# Editing a nanobody against a Chitinophaga VCBS repeat-containing protein

The target is a VCBS repeat-containing protein from Chitinophaga.

Target sequence: MASFVLSSAAMAQTVITVNNASARYNAKITAKCESAHFHGEAKIQLLEKERNRAVQTFSSKDFIVQLDSNWKEGDKKAGIADNQQPLVFDDFNFDGEEDVAIRNGNNGSYGGPSYDVYVYNTAKKAFVADKMLTRLASENLGMFETDRFRKQLTVHQKSGCCWHSTITYGLQPGRGLTKVAEVVEEADAGGDMVTVTTSQLVNGKMKKSVQRYKAQEYYKEKEAH

Starting nanobody, numbered sequentially along its chain: QVQLQESGGGSVQAGGSLTLSCAASGYTLFIIYMGWFRQAPGKENEGVAAIDPITSGTTYADSVKGRFTISRDNAKDTVYLRMNSLKPEDTAIYYCASRHPLIYRGRTTDYWGQGTQVTVSS

The predicted pose of the binder on its target:
């Protein structure tokens, strides 16, 4: 009797290659892929393009990515489908060094994508997990937006149909990234009016202004989307 | 929609001056900033100058600091870039840009002008 009770196919791993993950890096993700829509534990290795040298390996408990349409179960190599950002590179703390955010689940607002954020530490020559940036990338509507030129991060939130906010973080001496602006948009219960509350840091103090608009006029300018 | 129209580009010799202008029209509520970006042949797009329309705070690239000045005319929704002591390496297409929150869509969006050429000869 042949002993086929144990399947060794469950031990097979797929190497998912992300070429040009950033200007400086390629990435290889190792995971056990059973379908082209992967979600689960993965190891993410960054490689410098110049020497193809491994820089660092990260772990994600819930890496999420759609594999290339050419991938079939059992293939040991894969690419990723277009229009995804399982890895996000930018200078998130504005120190001139590229940082990385790695997809980790759908823990964001309304089940949106969430990320673990790592900043490059020049003294340690390694990427180091950043709790504040990870919180921003995991507790809002998706990944924060980065403005490298103005050195600001922007997060978006909503609550129900009718309350939305945008918070901007900027560098403050001695405190790192802190809130420097907030815009809150709130429609009234009848849907006729929108109250927009703007808070901005001016000379060390948050200055608040409140304006009200008719909803029909306010939302007319947003119809391009 | 926001539409941005640049003007004021042209050719000058090194050491010369130019002033660019950018007029915004259409939906101009909640501008996060207005500013200028440039792209030289074979190079990446880079930020040059930006102004916060509420605080009047400005940002400059290190390569232009002290030589370029951004300003805004609140009455006209127009932003200016005065460029002094121009160098050949300032040669580029200059784009006006504005950033706006799309709060109801949970993101920001940028609007871009079509660009104006600045050429600085030795």
């Amino acid at each position: 009797m042949a002993s086929f009770v144990l399947s060794s196919a469950a031990m097979a791993q797929t190497v998912i290659t992300v070429n040009n993950a950033s200007a400086r890096y390629n990435a290889k993700i190792t995971a056990k892929c059973e379908s082209a829509h992967f979600h689960g534990e993965a190891k993410i290795q960054l490689l410098e393009k110049e020497r193809n040298r491994a820089v660092q390996t990260f772990s994600s408990k819930d890496f999420i990515v759609q594999l290339d349409s050419n991938w079939k179960e059992g293939d040991k190599k894969a690419g990723i489908a277009d229009n995804q950002q399982p890895l996000v590179f930018d200078d998130f703390n504005f120190d001139g060094e590229e940082d990385v955010a790695i997809r980790n689940g759908n823990n964001g607002s309304y089940g949106g994508p969430s990320y673990d954020v790592y900043v490059y530490n020049t003294a340690k020559k390694a990427f180091v997990a950043d709790k504040m940036l990870t919180r921003l990338a995991s507790e809002n509507l998706g990944m924060f937006e980065t403005d490298r030129f103005r050195k600001q991060l922007t997060v978006h939130q909503k609550s129900g149909c009718c309350w939305h906010s945008t918070i901007t973080y900027g560098l403050q001496p001695g405190r790192g990234l802190t809130k420097v602006a907030e815009v809150v948009e709130e429609a009234d219960a009848g849907g006729d009016m929108v109250t927009v509350t703007t808070s901005q840091l001016v000379n060390g103090k948050m200055k608040k202004s409140v304006q009200r608009y008719k909803a029909q006029e306010y939302y007319k300018e947003k119809e391009a989307h | 929609q926001v539409q941005l129209q640049e003007s004021g580009g042209g050719s000058v010799q090194a050491g010369g001056s130019l002033t660019l202008s950018c007029a915004a029209s259409g939906y101009t509520l909640f501008i996060i900033y207005m500013g200028w970006f440039r792209q030289a042949p074979g190079k990446e797009n880079e930020g040059v100058a930006a102004i916060d329309p509420i605080t009047s705070g400005t940002t400059y690239a290190d390569s232009v600091k002290g030589r370029f000045t951004i300003s805004r005319d609140n009455a006209k929704d127009t932003v200016y870039l005065r460029m002094n002591s121009l160098k050949p390496e300032d040669t580029a297409i200059y784009y006006c840009a504005s950033r706006h929150p799309l709060i109801y869509r949970g993101r920001t969006t940028d609007y871009w002008g079509q660009g104006t050429q600045v050429t600085v000869s030795s």

Every structure and binding outcome here comes from prediction, and none has been measured.

## Round 1: F30L+P101I

F30L+P101I is predicted to strengthen binding. In the binder's CDR1, Phe30 lies against target Val196, Tyr213 and Tyr218, whereas the smaller leucine only grazes that area. In CDR3, Pro101 hardly reaches the target, but isoleucine settles onto its strand residues Thr166 and Val183. Binder Thr55 also gains contact with target Gln200. The new hydrophobic packing may outweigh the loss of the aromatic ring, although neither edit is tested alone. Both enter the parent sequence, the best design so far.

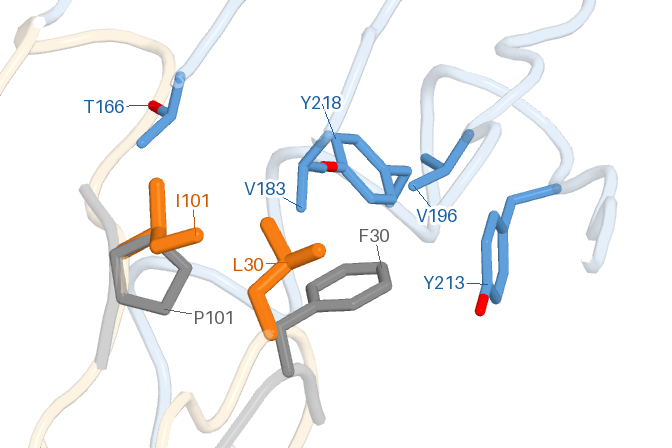
F30L+P101I beside target Thr166, Val183, Val196, Tyr213 and Tyr218, with old side chains in gray, new ones in orange and target residues in blue. These views use one predicted model apiece and draw its polar contacts as dashes; the discussion ignores those that don't recur across predictions.

## Round 2: G26N+R105D+G106P

G26N+R105D+G106P is predicted to weaken binding sharply, so the parent sequence stays. Binder Gly26 and Arg105 have no consistent partner, and Gly106 merely brushes target Leu141 and His156. The variant cannot be placed reliably on the target, leaving no new contacts to inspect. Charge reversal or proline's restricted backbone might disturb CDR3, but the cause is unresolved.

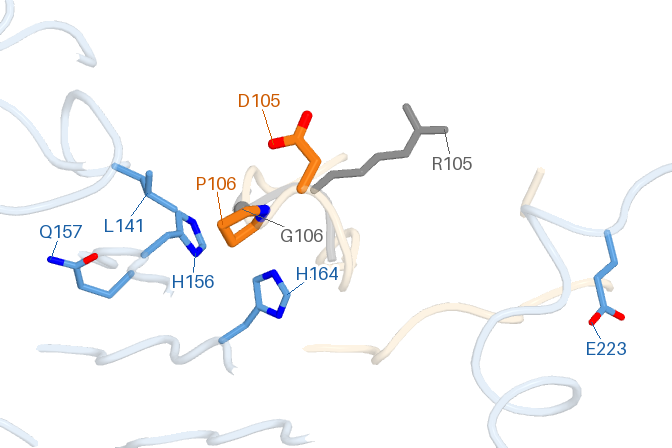
R105D and G106P near target Leu141, His156, Gln157, His164 and Glu223.

## Round 3: T108H

On its own, T108H is predicted to destabilize the complex severely, and it is dropped. Thr108 in the binder's CDR3 rests against target Glu145, a strand residue, and hydrogen-bonds to it through both backbone and side chain. With histidine, no dependable binding arrangement emerges. A bulky ring probably cannot reproduce the close fit of threonine's hydroxyl to the carboxylate.

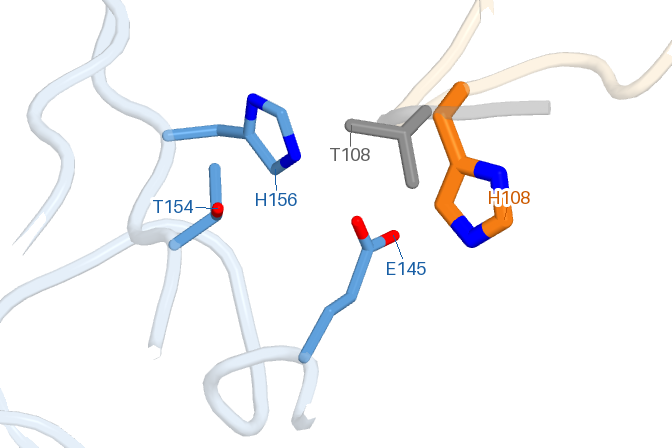
T108H with target Glu145, Thr154 and His156.

## Round 4: A50E+R107N

The pair A50E+R107N is predicted to weaken binding greatly. Binder Ala50, in CDR2, sits against target Phe149, while Arg107 in CDR3 lightly touches target Glu145 and His156. The variant's position on the target is uncertain. Pressing a carboxylate against an aromatic surface is plausibly costly, though the arginine edit may contribute too. Neither is kept.

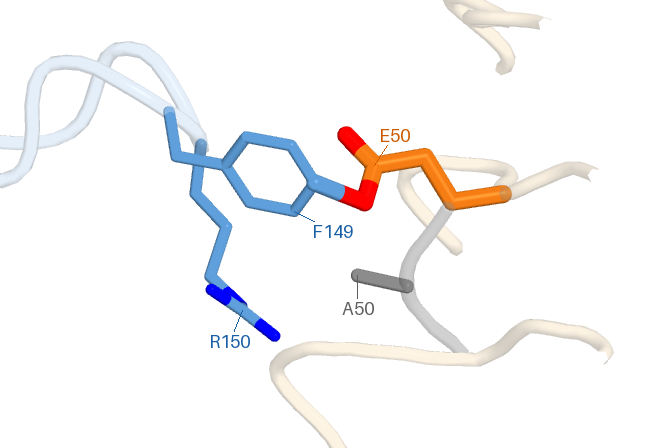
A50E next to target Phe149 and Arg150.

## Round 5: G106L

With G106L, predicted binding is essentially unchanged. Binder Gly106 skims target Leu141 and His156, and leucine makes a fuller hydrophobic contact with Leu141. That gain may be offset by the loss of glycine's flexibility, a reminder that an added contact need not improve a design. The parent sequence keeps glycine.

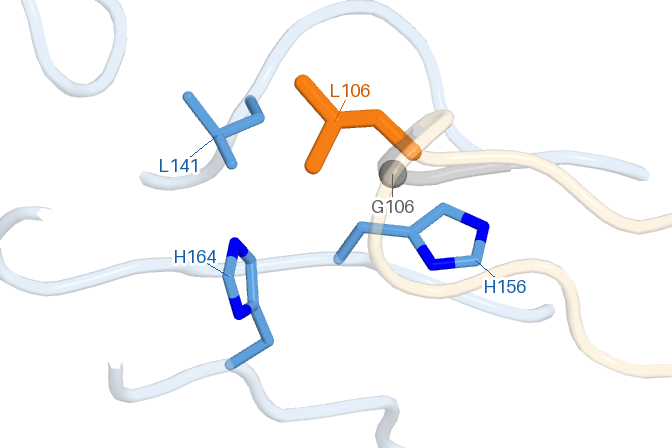
G106L alongside target Leu141, His156 and His164.

## Round 6: I54K

I54K is predicted to destabilize the complex greatly and is discarded. Ile54 in the binder's CDR2 has only a glancing contact with target Thr198, and the lysine variant finds no trustworthy placement. So faint a contact does not explain so large a loss. One possibility is that a long, positively charged side chain is hard to accommodate beside this target strand.

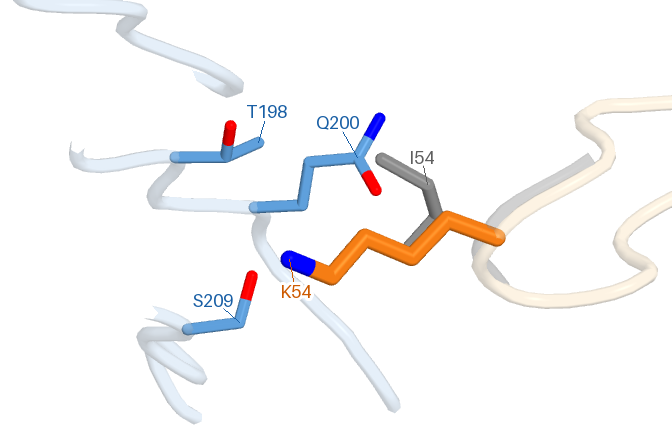
I54K, with the variant laid onto the parent sequence's pose, near target Thr198, Gln200 and Ser209.

## Round 7: Y27W+I54N+T59V

Y27W+I54N+T59V leaves the predicted stability of the complex about where it was. At binder position 27, tryptophan lies against target Glu221, where tyrosine meets Lys222. Binder Asn54 trades a faint touch on target Thr198 for packing against Gln200, and binder Val59 preserves threonine's contact with target Phe149. Position 54 thus seems to accept a neutral polar residue, at least in this combination. The parent sequence is retained.

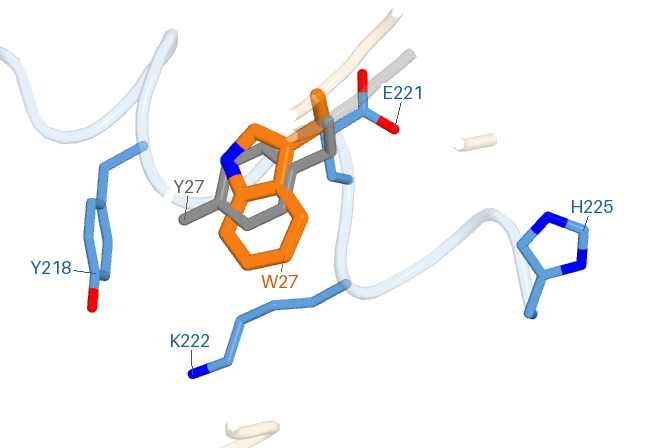
Y27W among target Tyr218, Glu221, Lys222 and His225.

## Round 8: Y104G

Y104G is predicted to stabilize the complex, and it joins the parent sequence. Binder Tyr104 leans on target Tyr219, while glycine only grazes target His164, Glu185 and Lys222. The neighbours tell us more. Binder Ile103 leaves target His164 and Glu185 for the helical Tyr218 and Tyr219, and binder Leu30 picks up target Glu185. Removing the large ring apparently lets CDR3 settle into a better arrangement.

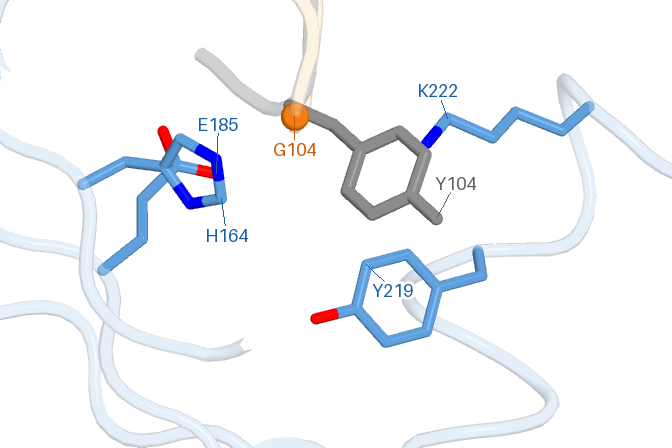
Y104G with target His164, Glu185, Tyr219 and Lys222.

## Round 9: I103V+G106T

Together, I103V+G106T is predicted to weaken binding severely. The shorter valine at binder position 103 holds target Tyr219 but loses Tyr218, and binder Thr106 touches the target as faintly as glycine does. In CDR1, Tyr27 loses its hydrogen bond to the backbone of target Tyr218 and its packing against Tyr218 and Lys220. This suggests that the loops support each other around the target helix, though blame cannot be assigned to either edit. Both are set aside.

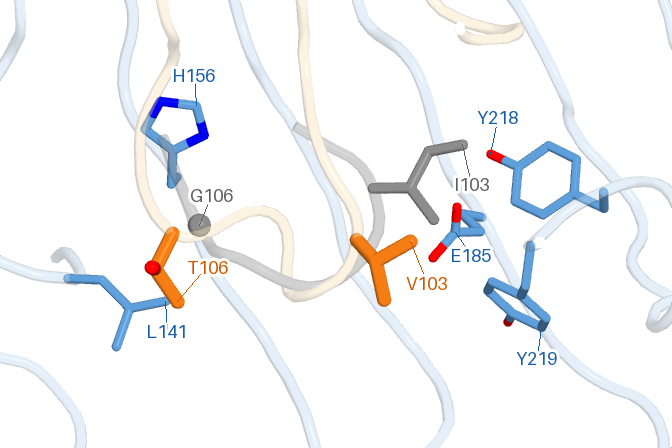
I103V+G106T near target Leu141, His156, Glu185, Tyr218 and Tyr219.

## Round 10: I103P

I103P is predicted to strengthen binding and is carried forward. Like isoleucine, proline contacts both target Tyr218 and Tyr219. The backbone of binder Gly104 now hydrogen-bonds to target His164 and Glu185, and binder Leu30 shifts from target Glu185 to Tyr218. Proline rings sit well against aromatic faces, and the constrained backbone may also hold the adjacent glycine in position for bonding.

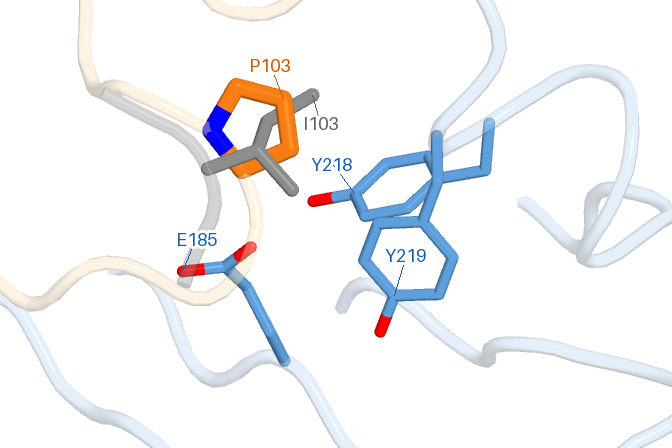
I103P beside target Glu185, Tyr218 and Tyr219.

## Round 11: D52V

D52V makes no appreciable difference to predicted binding. Asp52 in the binder's CDR2 hydrogen-bonds to target Gln200, whereas valine has no polar side-chain group and just brushes target Arg150 and Gln200. Binder Ile54 gains packing against target Thr198, while binder Ala50 and Pro103 lose theirs against target Arg150 and Tyr219, respectively. The hydrogen bond appears dispensable, but aspartate remains in the parent sequence.

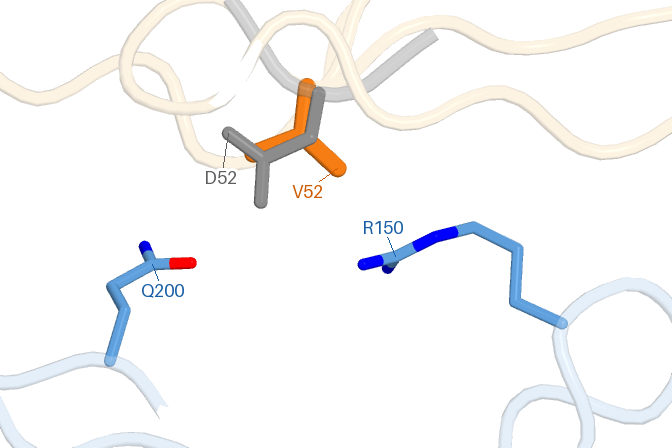
D52V next to target Arg150 and Gln200.

## Round 12: G104K

The edit G104K is predicted to destabilize the complex drastically. Binder Gly104 brings its backbone close enough to hydrogen-bond with target His164 and Glu185, and the lysine variant yields no reliable model of the complex. Although lysine might seem a natural partner for glutamate, this close approach probably depends on glycine's small size or backbone freedom. Glycine stays.

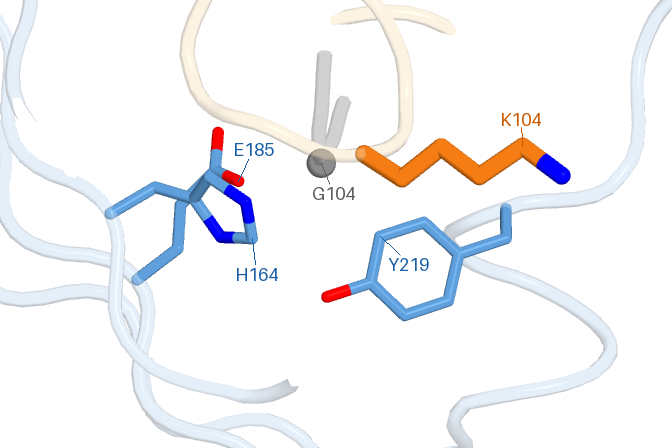
G104K with target His164, Glu185 and Tyr219.

## Round 13: L29H+R107Y+T108V

L29H+R107Y+T108V is predicted to weaken binding and is not adopted. Histidine at binder position 29 gives up leucine's contact with target Tyr213, but stays against Tyr218 and hydrogen-bonds to its backbone. Binder Tyr107 and Val108 both rest on target His156, which also gains a backbone hydrogen bond from binder Gly106.

However, Val108 touches target Glu145 without threonine's hydrogen bonds, and binder Leu30 and Thr55 lose their packing against target Tyr218 and Gln200, respectively. A cost for the missing bonds would agree with round 3, though these edits cannot be separated.

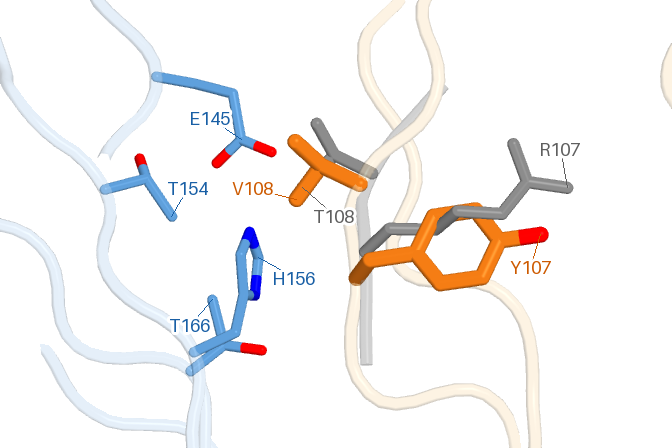
R107Y and T108V near target Glu145, Thr154, His156 and Thr166.

## Round 14: I32L+H100K+T109K

As a group, I32L+H100K+T109K is predicted to stabilize the complex. Binder His100 has no lasting target contact, but lysine forms a salt bridge with target Glu221, which also gains a hydrogen bond from binder Tyr111. Binder Leu32 grazes target Arg150 as isoleucine does, and the previously unengaged position 109 just reaches target Ala224. Charge pairing with the target's C-terminal tail is the likeliest explanation, although H100K is not tested alone. All three edits pass into the parent sequence.

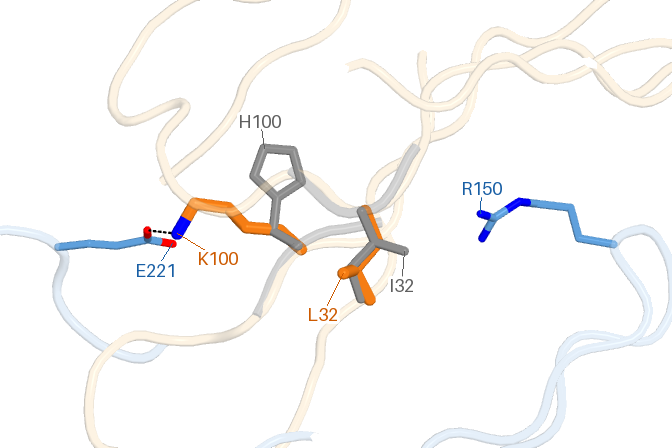
I32L and H100K with target Arg150 and Glu221.

## Round 15: G104N+R107S+Y111H

G104N+R107S+Y111H is predicted to weaken binding greatly, leaving the parent sequence in place. Binder Asn104 still bonds to target His164 and Glu185 and adds packing against His164 and Tyr219. In the parent sequence, however, Arg107 now forms a salt bridge with target Glu223, which serine loses. Binder His111 likewise loses tyrosine's hydrogen bond to target Glu221. Releasing these glutamates may account for the decline, and replacing glycine could add strain.

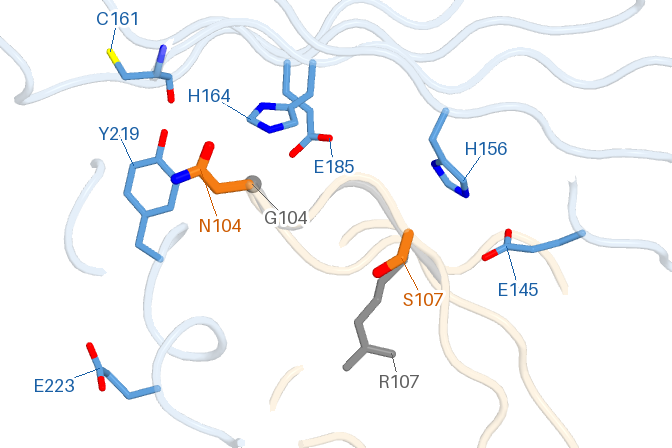
G104N and R107S among target Glu145, His156, His164, Glu185, Tyr219 and Glu223.

## Round 16: G106Y

G106Y is predicted to destabilize the complex. Where the binder's glycine only skims the surface, tyrosine presses against target Leu141, Lys158 and His164. Meanwhile, binder Gly104 loses its backbone hydrogen bond to target His164. The ring seems to gain its packing at the expense of a more useful interaction, and the edit is left out.

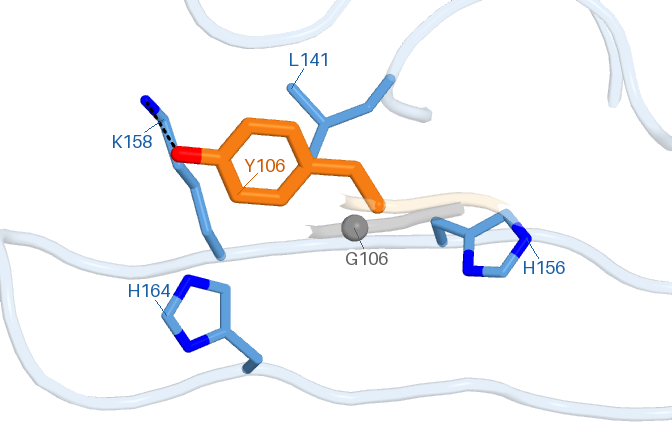
G106Y beside target Leu141, His156, Lys158 and His164.

## The resulting design

The best design is the parent sequence from round 14, which carries F30L+I32L+H100K+P101I+I103P+Y104G+T109K. Together these edits are predicted to strengthen binding greatly over the starting nanobody, and the interface is modelled with confidence.

Final sequence: QVQLQESGGGSVQAGGSLTLSCAASGYTLLILYMGWFRQAPGKENEGVAAIDPITSGTTYADSVKGRFTISRDNAKDTVYLRMNSLKPEDTAIYYCASRKILPGRGRTKDYWGQGTQVTVSS

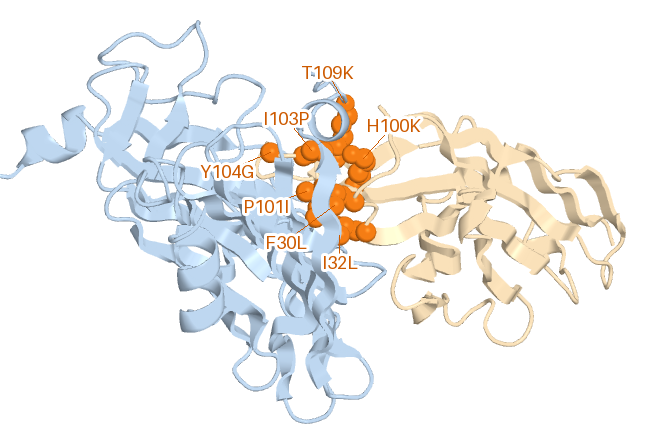
The whole final complex, with the target in pale blue, the binder in pale orange and side chains that differ from the start as orange spheres.

## What this target wants from a binder

The predictions favor a closely fitting CDR3, with the clearest evidence coming from single edits. Binder position 103 prefers proline against target Tyr218 and Tyr219. Position 104 prefers glycine, whose backbone reaches target His164 and Glu185, and position 108 suits threonine, which hydrogen-bonds to target Glu145.

Grouped edits suggest an aliphatic side chain at binder position 101, over target Thr166 and Val183. They also point to positive charges and hydrogen-bond donors facing the tail, with binder Lys100 and Tyr111 at target Glu221 and binder Arg107 at target Glu223. In the final model, the binder's aromatic Tyr27 and aliphatic Leu29 and Leu30 cover the area around target Tyr213 and Tyr218, while its small Ala50 and Thr59 meet target Phe149 and Arg150.

The predictions disfavor lysine at binder positions 54 and 104, histidine at 108, and tyrosine at 104 or 106. Less certainly, they argue against glutamate at 50, valine at 103 or 108, and removing the partners of the tail's glutamates. Extra bulk is best avoided wherever it disturbs the modelled hydrogen bonds of CDR3.